Mutation trials on a minibinder against a DUF1819 family protein

A histidine stood out on the target, a DUF1819 family protein from Deinococcaceae: two aromatic rings of the 77-residue starting minibinder lay against it, and two charged residues hydrogen-bonded to it. Every structure and binding outcome described here was computed, and none was measured.

Target sequence: MASSSTVHDSRTLMVEDLQRLLDAVPEGGRQAYHHAIVEDNLLLKKTTRTRKVSWKYLQRLYGFDDPAYTRLNRLYHAHPGALPLLALLIGLTRDHIMHATAEFILPQPYGSVVDLPSLKAWMSQYWGDTRTETSRHAIAQRVLSSWAQSGHLKGIKTKRRIRVAPSPEAVAFALYLGHQEGARGLLLYQTVYARALDASEGELDELAYQASTLGQLKYRRIADVLEITFPEP

Starting binder: MKEEYTKKDLQKINQGLKIIFRGARKLRLEYDRIRRKVLALLMSPEPVDQEKAREIEEEFLKLKKEFEEEQKRRKRR

Predicted complex (target, then binder):
């Protein structure tokens, strides 16, 4: 099986499964997660095959060995309510379809219907995908589910764009990811990670300052000169 | 020299950008900048702006060259 840059060929963000891992294995660790999923059946899957496949896709999406995941784990335990946004943010770094569809989802007006035909049309025009119609349909369904799991869409049959409410932990993580990619100063508020938080630059700046008082980043600002750093513990 | 750019040409650039997404995290800021310009033309109901498309292709080719240089450095390790 060729490696995929997206889990959405078969899975979604799997936020509920991720939360079970974070709660049951608070220290984290790739081997401990593998044992919890495959041997202990923490995720309550019916067959051993499903347990192993679930492990494969969760590891692919989240990168349990990566420093970014270690930071997500720490921020989750500081504020568990941040998880839907934390999961989306790391997914934007690792899953090309989530990253690409952010440009379709995020600009949608709050309250508007975001339906499957519109997403499928966007994906066809944007990607020129050679996949079958059945495959494109299934992927689009999973993408809508993932954007609902992140909190950007609400509804079961009819999904509507809603405004998320970021916490300081979500802002700290978004800024960390942009910083890892080279964004500095006010550009940190203009990355896809910052845009995913549905907040104005002023709101992001206020939450960044709050994150600094919680030790989640180092914040310095004089007028329009902003410096945010992420000292290692 | 390309005589006229179409949306099919922009879609080909998007396919090339997808490869770069996975392979070069350090290049993500430039990737996102180029991708947003491509999306603006693809999603517009207007005919493809030829000057903007030419600029996008130039930017994409520079990014592609930088990506290929980065991949060569990694293989030498």
């Amino acid at each position: 099986m060729a490696s995929s840059s997206t889990v959405h060929d078969s899975r979604t963000l799997m936020v509920e499964d991720l939360q079970r891992l974070l709660d049951a294995v608070p220290e984290g660790g790739r081997q401990a997660y593998h044992h919890a999923i495959v041997e202990d059946n923490l995720l309550l899957k019916k067959t051993t095959r499903t347990r192993k496949v679930s492990w494969k896709y969760l590891q692919r999406l989240y990168g349990f060995d990566d420093p970014a995941y270690t930071r997500l784990n720490r921020l989750y335990h500081a504020h568990p309510g941040a998880l839907p946004l934390l999961a989306l943010l790391i997914g934007l770094t690792r899953d090309h379809i989530m990253h690409a569809t952010a440009e379709f989802i995020l600009p949608q007006p709050y309250g508007s219907v975001v339906d499957l035909p519109s997403l499928k049309a966007w994906m066809s025009q944007y990607w020129g995908d050679t996949r079958t119609e059945t495959s494109r349909h299934a992927i689009a369904q999973r993408v809508l589910s993932s954007w609902a799991q992140s909190g950007h869409l609400k509804g079961i049959k009819t999904k509507r764009r809603i405004r998320v409410a970021p916490s300081p932990e979500a802002v700290a993580f978004a800024l960390y990811l942009g910083h890892q990619e080279g964004a500095r100063g006010l550009l940190l508020y203009q990355t896809v990670y910052a845009r995913a938080l549905d907040a104005s630059e002023g709101e992001l700046d206020e939450l960044a300052y709050q994150a600094s008082t919680l030790g989640q980043l180092k914040y310095r600002r004089i007028a329009d000169v902003l410096e945010i750093t992420f000292p290692e513990p | 020299m390309k005589e006229e750019y179409t949306k099919k040409d922009l879609q080909k650039i998007n396919q090339g950008l997808k490869i770069i997404f996975r392979g070069a995290r350090k290049l993500r800021l430039e990737y996102d900048r180029i991708r947003r310009k491509v999306l603006a033309l693809l999603m517009s109901p207007e005919p493809v702006d030829q000057e903007k498309a030419r600029e996008i292709e130039e930017e994409f080719l520079k990014l592609k060259k930088e990506f290929e240089e980065e991949q060569k450095r990694r293989k030498r390790r």

Trial 1 changed binder Arg54 to Lys, in the third helix, where the arginine had no lasting contact with the target. Our model suggested that the mutation did not affect recognition. The lysine also stayed clear of the target and kept the same charge, which probably explained the result. It was not kept.

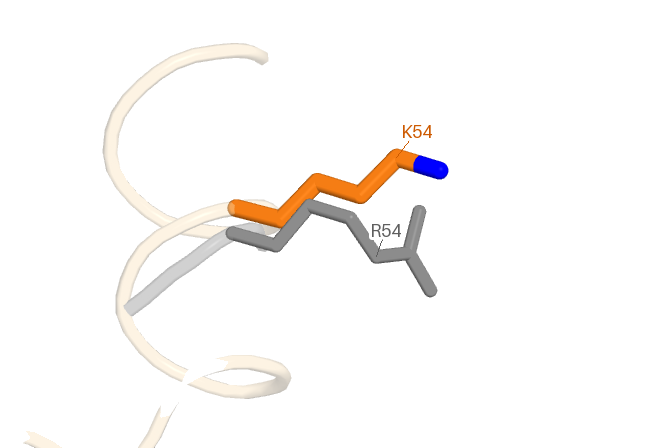
Binder Arg54 to Lys, with the old side chain gray and the new one orange; target residues, blue in close-ups, were too distant to draw. These views use one predicted model apiece and draw its polar contacts as dashes; the text goes by what most predictions agree on, which may be fewer bonds.

Trial 2 changed binder Gln11 to Met, in the first helix. The glutamine had rested against target Gln125 and hydrogen-bonded to its backbone. As far as predicted binding went, the mutation was detrimental. The variant could not be placed reliably on the target, perhaps because methionine cannot donate that hydrogen bond. Gln11 stayed.

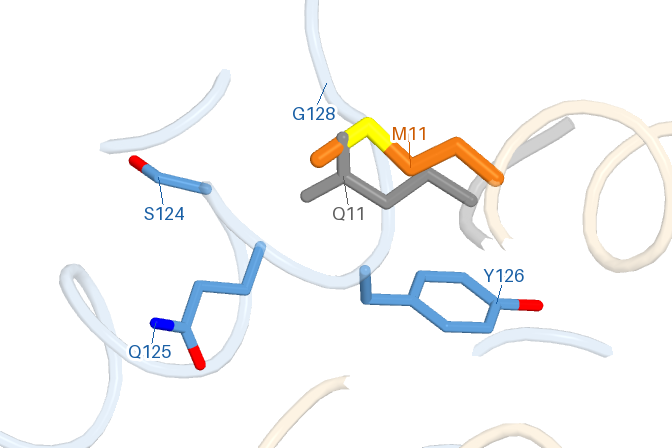
Binder Gln11 to Met, with target Ser124, Gln125, Tyr126 and Gly128.

Trial 3 changed binder Lys7 to Ile, at a first-helix position that only grazed target Gln125. After this mutation, the binder was predicted to bind more loosely. No dependable pose emerged, and so faint an original contact did not explain the loss. Lys7 was retained.

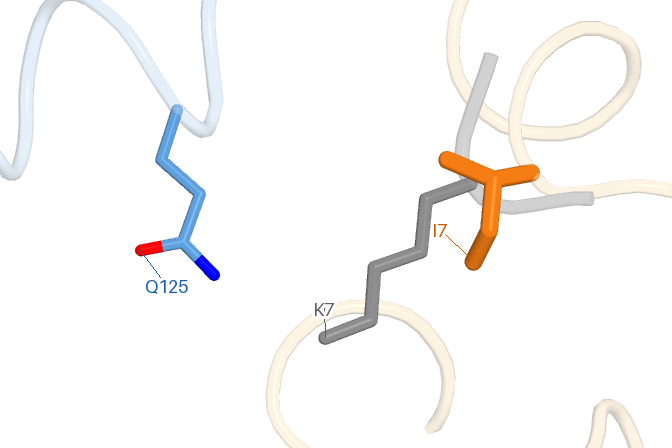
Binder Lys7 to Ile, with target Gln125.

Trial 4 changed binder Glu3 to Lys, in the N-terminal loop, where the glutamate made no consistent target contact. The mutation boosted predicted affinity and was carried forward. Lys3 found no steady partner either, but binder Phe21, Leu39 and Leu42 gained packing against target Arg94, Trp122 and Gln125, respectively. The effect of the charge reversal was presumably indirect.

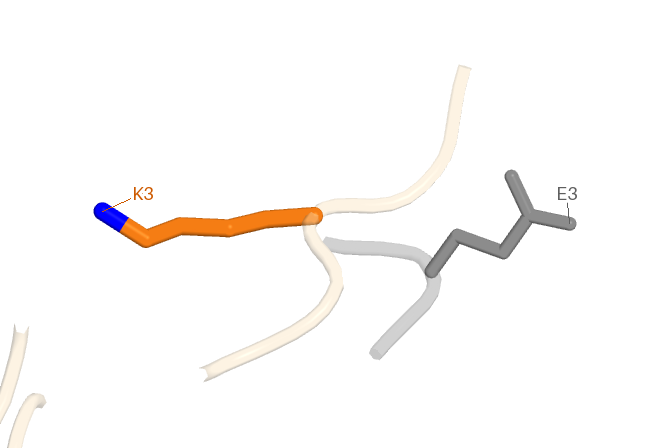
Binder Glu3 to Lys, with no target residue near enough to draw.

Trial 5 changed Arg35 to Glu, Leu42 to Lys and Met43 to Trp in the binder's second helix. Arg35 had hydrogen-bonded to target His99, formed a salt bridge with Glu103, touched Tyr126 and sat near the like-charged Arg195. Binder Leu42 and Met43 had both lain against target Gln125 and Tyr126, with the methionine also reaching Trp122. Binding-wise, the variant was predicted to be improved, and it became the best design so far.

Binder Glu35 hydrogen-bonded to target His99 and touched Ala100, binder Lys42 bonded to the backbone of target Gln125 and Tyr126, and binder Trp43 covered target Ala121, Trp122 and Gln125. Less repulsion from target Arg195 or the broader aromatic surface might have helped, but this trial could not separate them.

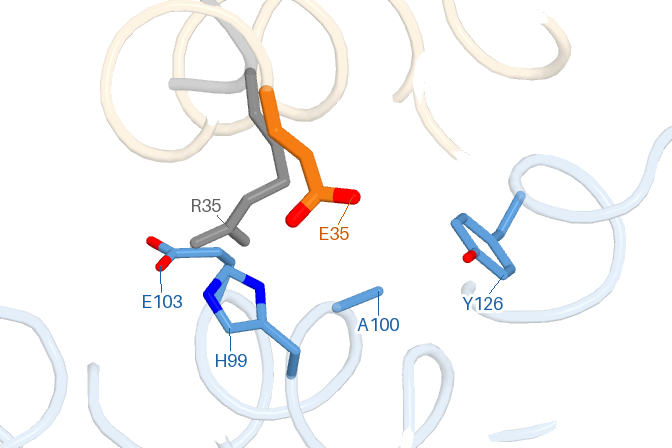
Binder Arg35 to Glu, with target His99, Ala100, Glu103 and Tyr126.

Trial 6 changed binder Phe21 to Glu. This first-helix ring had nestled against target Thr93, Arg94, Asp95, His96 and His99. After the mutation, the modelled binder held on far more loosely than the best design so far, and it was set aside. It had no reliable pose. A carboxylate probably could not replace the ring's broad packing and would be costly to bury.

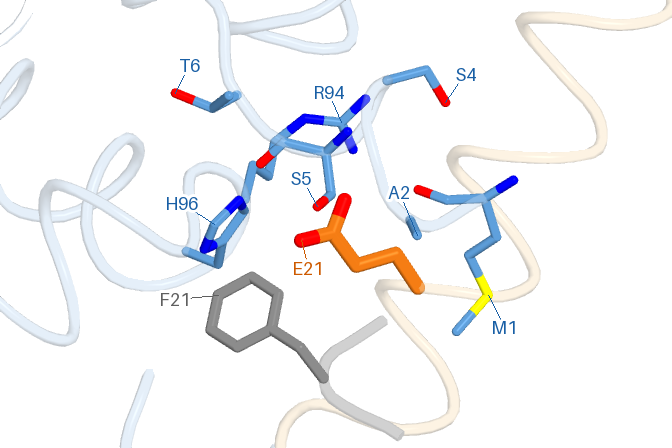
Binder Phe21 to Glu, overlaid on the earlier pose, with target Ser4, Ser5, Arg94 and His96.

Trial 7 changed binder Glu35 back to Arg, removing the glutamate that had bonded to target His99 and touched Ala100. Our model suggested that this severely hindered recognition, so Glu35 stayed. The complex was too uncertain to read contacts from. Arginine had been workable in the starting binder, so its length or positive charge seemed to cost more alongside binder Lys42 and Trp43.

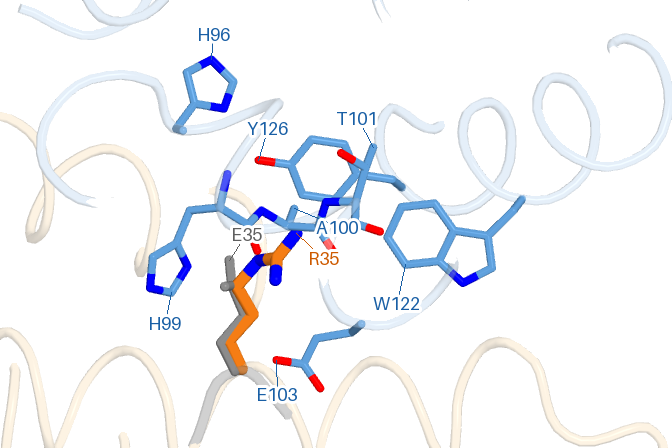
Binder Glu35 to Arg, overlaid on the earlier pose, with target His99, Ala100, Glu103 and Tyr126.

Trial 8 changed binder Leu39 to Ala. From the second helix, the leucine had sat among target Ala100, Glu103, Trp122 and Tyr126. For predicted binding, the mutation was highly detrimental and was dropped. No trustworthy arrangement was found, plausibly because a lone methyl group left this partly aromatic patch unfilled.

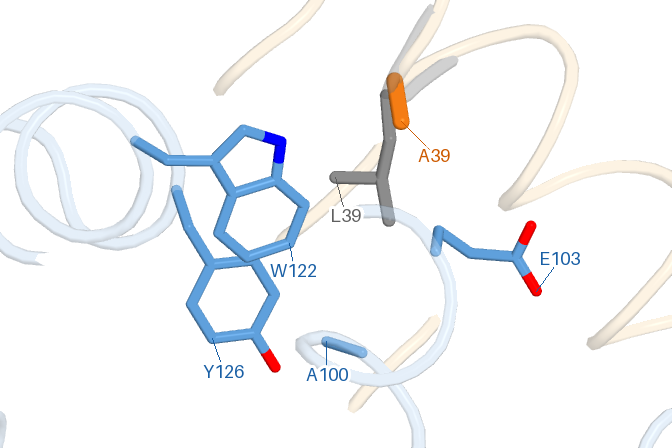
Binder Leu39 to Ala, overlaid on the earlier pose, with target Ala100, Glu103, Trp122 and Tyr126.

Trial 9 changed binder Lys42 back to Leu. The lysine had touched target Gln125 and bonded to the backbone there and at Tyr126. After the mutation, the binder was expected to bind tighter, and it became the best design so far. Leu42 kept only the packing, while binder Trp43 reached target Phe104 and binder Gln11 moved its hydrogen bond from the backbone of target Trp127 to that of Gln125. The lysine's bonds may have gained little over bonds to water, and trial 5 had apparently improved despite it.

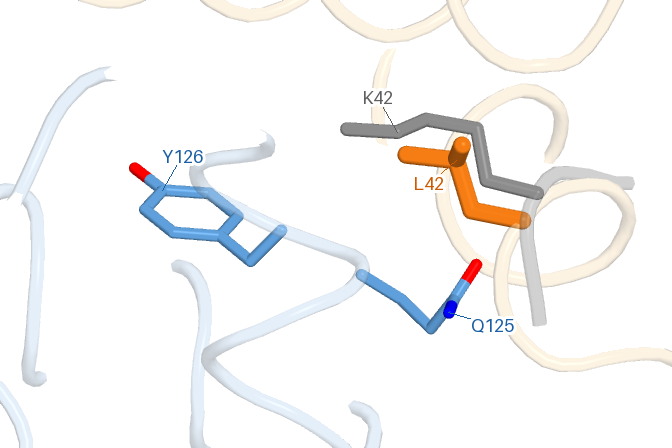
Binder Lys42 to Leu, with target Gln125 and Tyr126.

Trial 10 changed binder Phe21 to Arg, replacing the ring that lay along target Thr93 through His96 and against His99. The mutation badly compromised predicted affinity and was discarded. The variant's placement was uncertain. A flexible, positive side chain probably fitted poorly where a nonpolar ring had been, especially beside target Arg94.

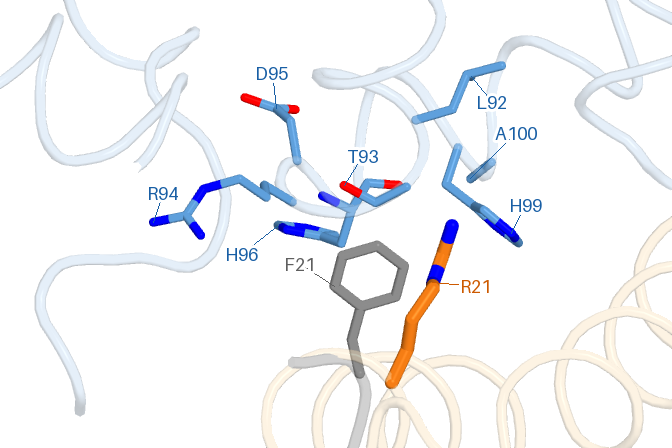
Binder Phe21 to Arg, overlaid on the earlier pose, with target Thr93, Arg94, Asp95, His96 and His99.

Trial 11 changed binder Lys8 to Leu and Lys18 to Glu in the first helix, and Arg25 to Tyr in the following loop. The old residues had, respectively, brushed target Asp129, leaned on His96, and touched Thr93 while forming a salt bridge with Glu181. Binding-wise, the variant was predicted to be greatly impaired and was not kept.

Binder Leu8 had no stable contact, and binder Glu18 touched target His96, bonded to Trp127 and paired with Arg131. Binder Tyr25 only skimmed target Glu181. The lost salt bridge was a plausible cause, though no mutation was isolated.

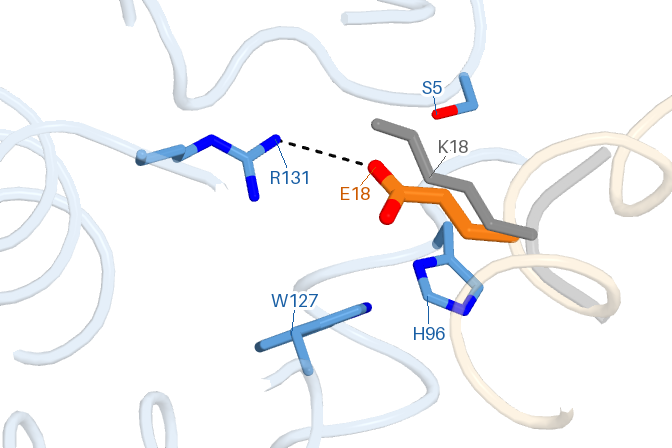
Binder Lys18 to Glu, with target Ser5, His96, Trp127 and Arg131.

Trial 12 changed binder Arg22 to Glu and Lys26 to Tyr in that loop, and Tyr31 to Phe in the second helix. Arg22 had touched target Ser5 near Arg94, Lys26 had grazed target Glu181, and Tyr31 had rested on target His99. Afterward, the modelled binder held on more loosely than the best design so far, which therefore stood.

Binder Glu22 lay along target Ser3 to Ser5, but binder Tyr26 had no steady partner and Phe31 scarcely reached target His99. Binder Glu35 also lost its bond to that histidine. Thinner contact around His99 may have contributed, but no single mutation could be blamed.

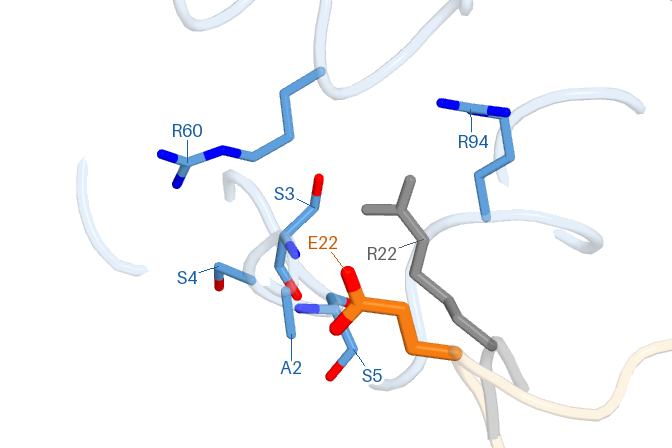
Binder Arg22 to Glu, with target Ser3, Ser4, Ser5, Arg60 and Arg94.

Trial 13 changed binder Gln11 to Arg, Lys18 to Glu and Glu35 to Ser. On the target, the glutamine had contacted Gln125 and Gly128, the lysine His96, and the glutamate His99 and Ala100. Our model suggested that the set left recognition about the same, and it was not adopted.

Binder Arg11 kept the bond to the backbone of target Gln125 and added one to its side chain. Binder Glu18 contacted target Ser5 and His96, while Ser35 made no lasting contact. Binder Tyr31 gained a bond to target His96, and binder Asp32 a salt bridge with target Arg195, possibly compensating. Glutamate at position 35 thus seemed dispensable in this setting.

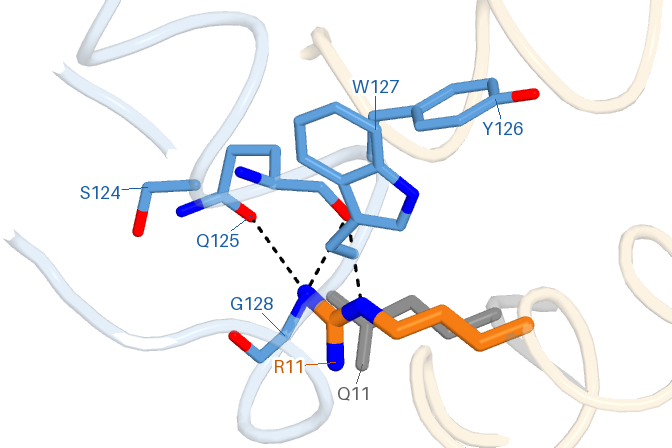
Binder Gln11 to Arg, with target Ser124 through Gly128.

Trial 14 changed binder Trp43 to Ala, removing a ring that had spanned target Phe104, Ala121, Trp122 and Gln125. As far as computed binding went, the mutation was neutral, and Trp43 stayed. The alanine hardly reached target Gln125, but binder Gln11 and Gln15 gained bonds to the backbone of target Ser124 and Trp127, perhaps offsetting the loss. Binder Tyr31 and Glu35 both let go of target His99, which weakened the explanation offered for trial 12.

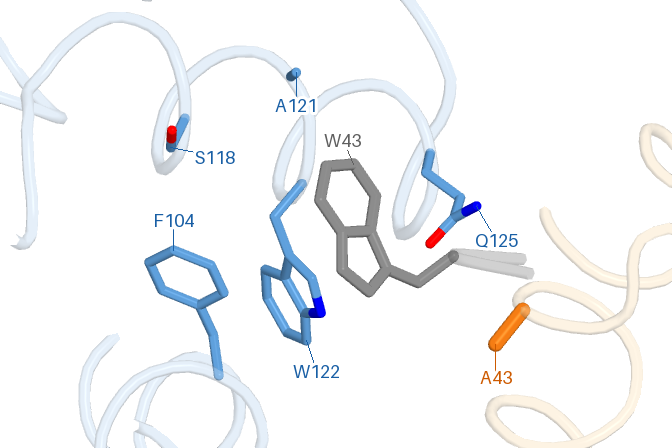
Binder Trp43 to Ala, with target Phe104, Ser118, Ala121, Trp122 and Gln125.

Trial 15 changed binder Gln15 to Lys, at a first-helix position in faint contact with target Trp127 and Thr130. After the mutation, the binder was predicted to bind as before. The lysine settled against both residues and bonded to the Trp127 backbone, but competition from water may have left little net gain. It was not carried forward.

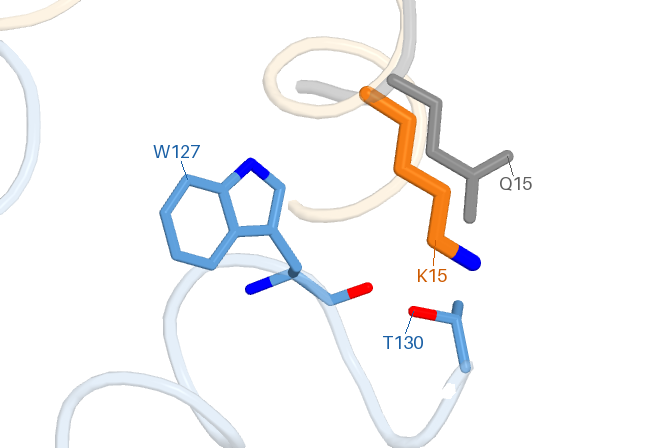
Binder Gln15 to Lys, with target Trp127 and Thr130.

Trial 16 changed binder Phe21 to His, at the position contacting target Thr93 through His96 and His99. The mutation sharply compromised predicted affinity and was rejected. No convincing pose resulted. Aromaticity alone seemed insufficient: histidine is smaller than phenylalanine and, like glutamate and arginine, more polar.

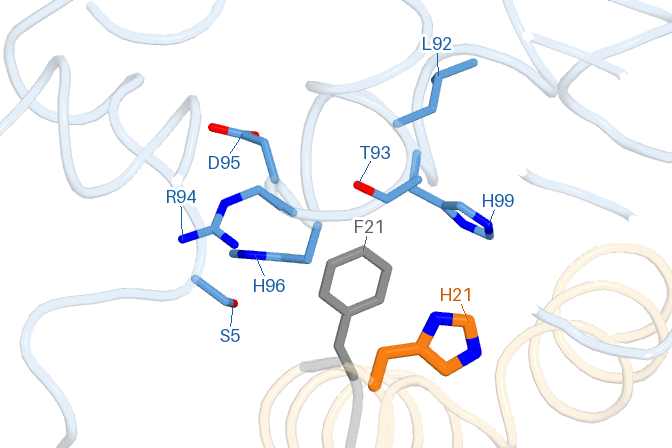
Binder Phe21 to His, overlaid on the earlier pose, with target Thr93, Arg94, Asp95, His96 and His99.

Trial 17 changed binder Leu39 to Phe, where the leucine had fitted among target Ala100, Glu103, Trp122 and Tyr126. Binding-wise, the variant was computed to be severely impaired, so Leu39 stayed. Its position on the target could not be settled. Together with the alanine result, this suggested a spot selective for size and shape, with the rigid ring too bulky.

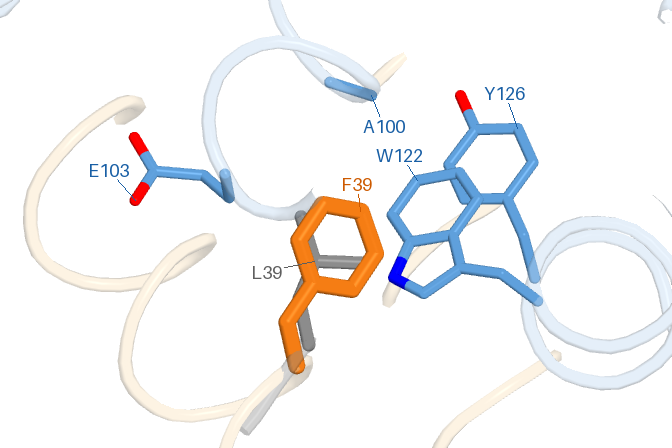
Binder Leu39 to Phe, overlaid on the earlier pose, with target Ala100, Glu103, Trp122 and Tyr126.

The best design overall came from trial 9. It carried Glu3 to Lys, Arg35 to Glu and Met43 to Trp, had a confidently modelled interface, and was predicted to bind far better than the starting binder.

Final binder: MKKEYTKKDLQKINQGLKIIFRGARKLRLEYDRIERKVLALLWSPEPVDQEKAREIEEEFLKLKKEFEEEQKRRKRR

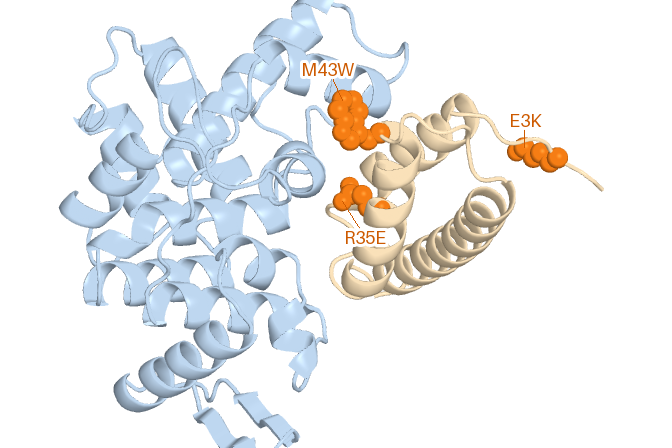
The final complex, with the target pale blue, the binder pale orange and the side chains that differ from the start as orange spheres.

The predictions favored two nonpolar anchors on the binder: phenylalanine at position 21, against target Thr93 through His96 and His99, and leucine at position 39, against target Ala100, Glu103, Trp122 and Tyr126. Around these, they favored a hydrogen-bond donor at binder position 11 for the target backbone at Gln125, glutamate over arginine at 35, and leucine over lysine at 42. Lysines at binder positions 3 and 7 were preferred for reasons the contacts left unclear.

The best design also paired binder Arg25 and Arg28 with target Glu181, and binder Arg36 with target Glu103, though none of these salt bridges was tested alone. Binder positions 15 and 43 tolerated the substitutions tried. What the predictions most clearly disfavored was a charged or polar residue at 21, a much smaller or bulkier one at 39, and, alongside Lys42 and Trp43, a return to arginine at 35.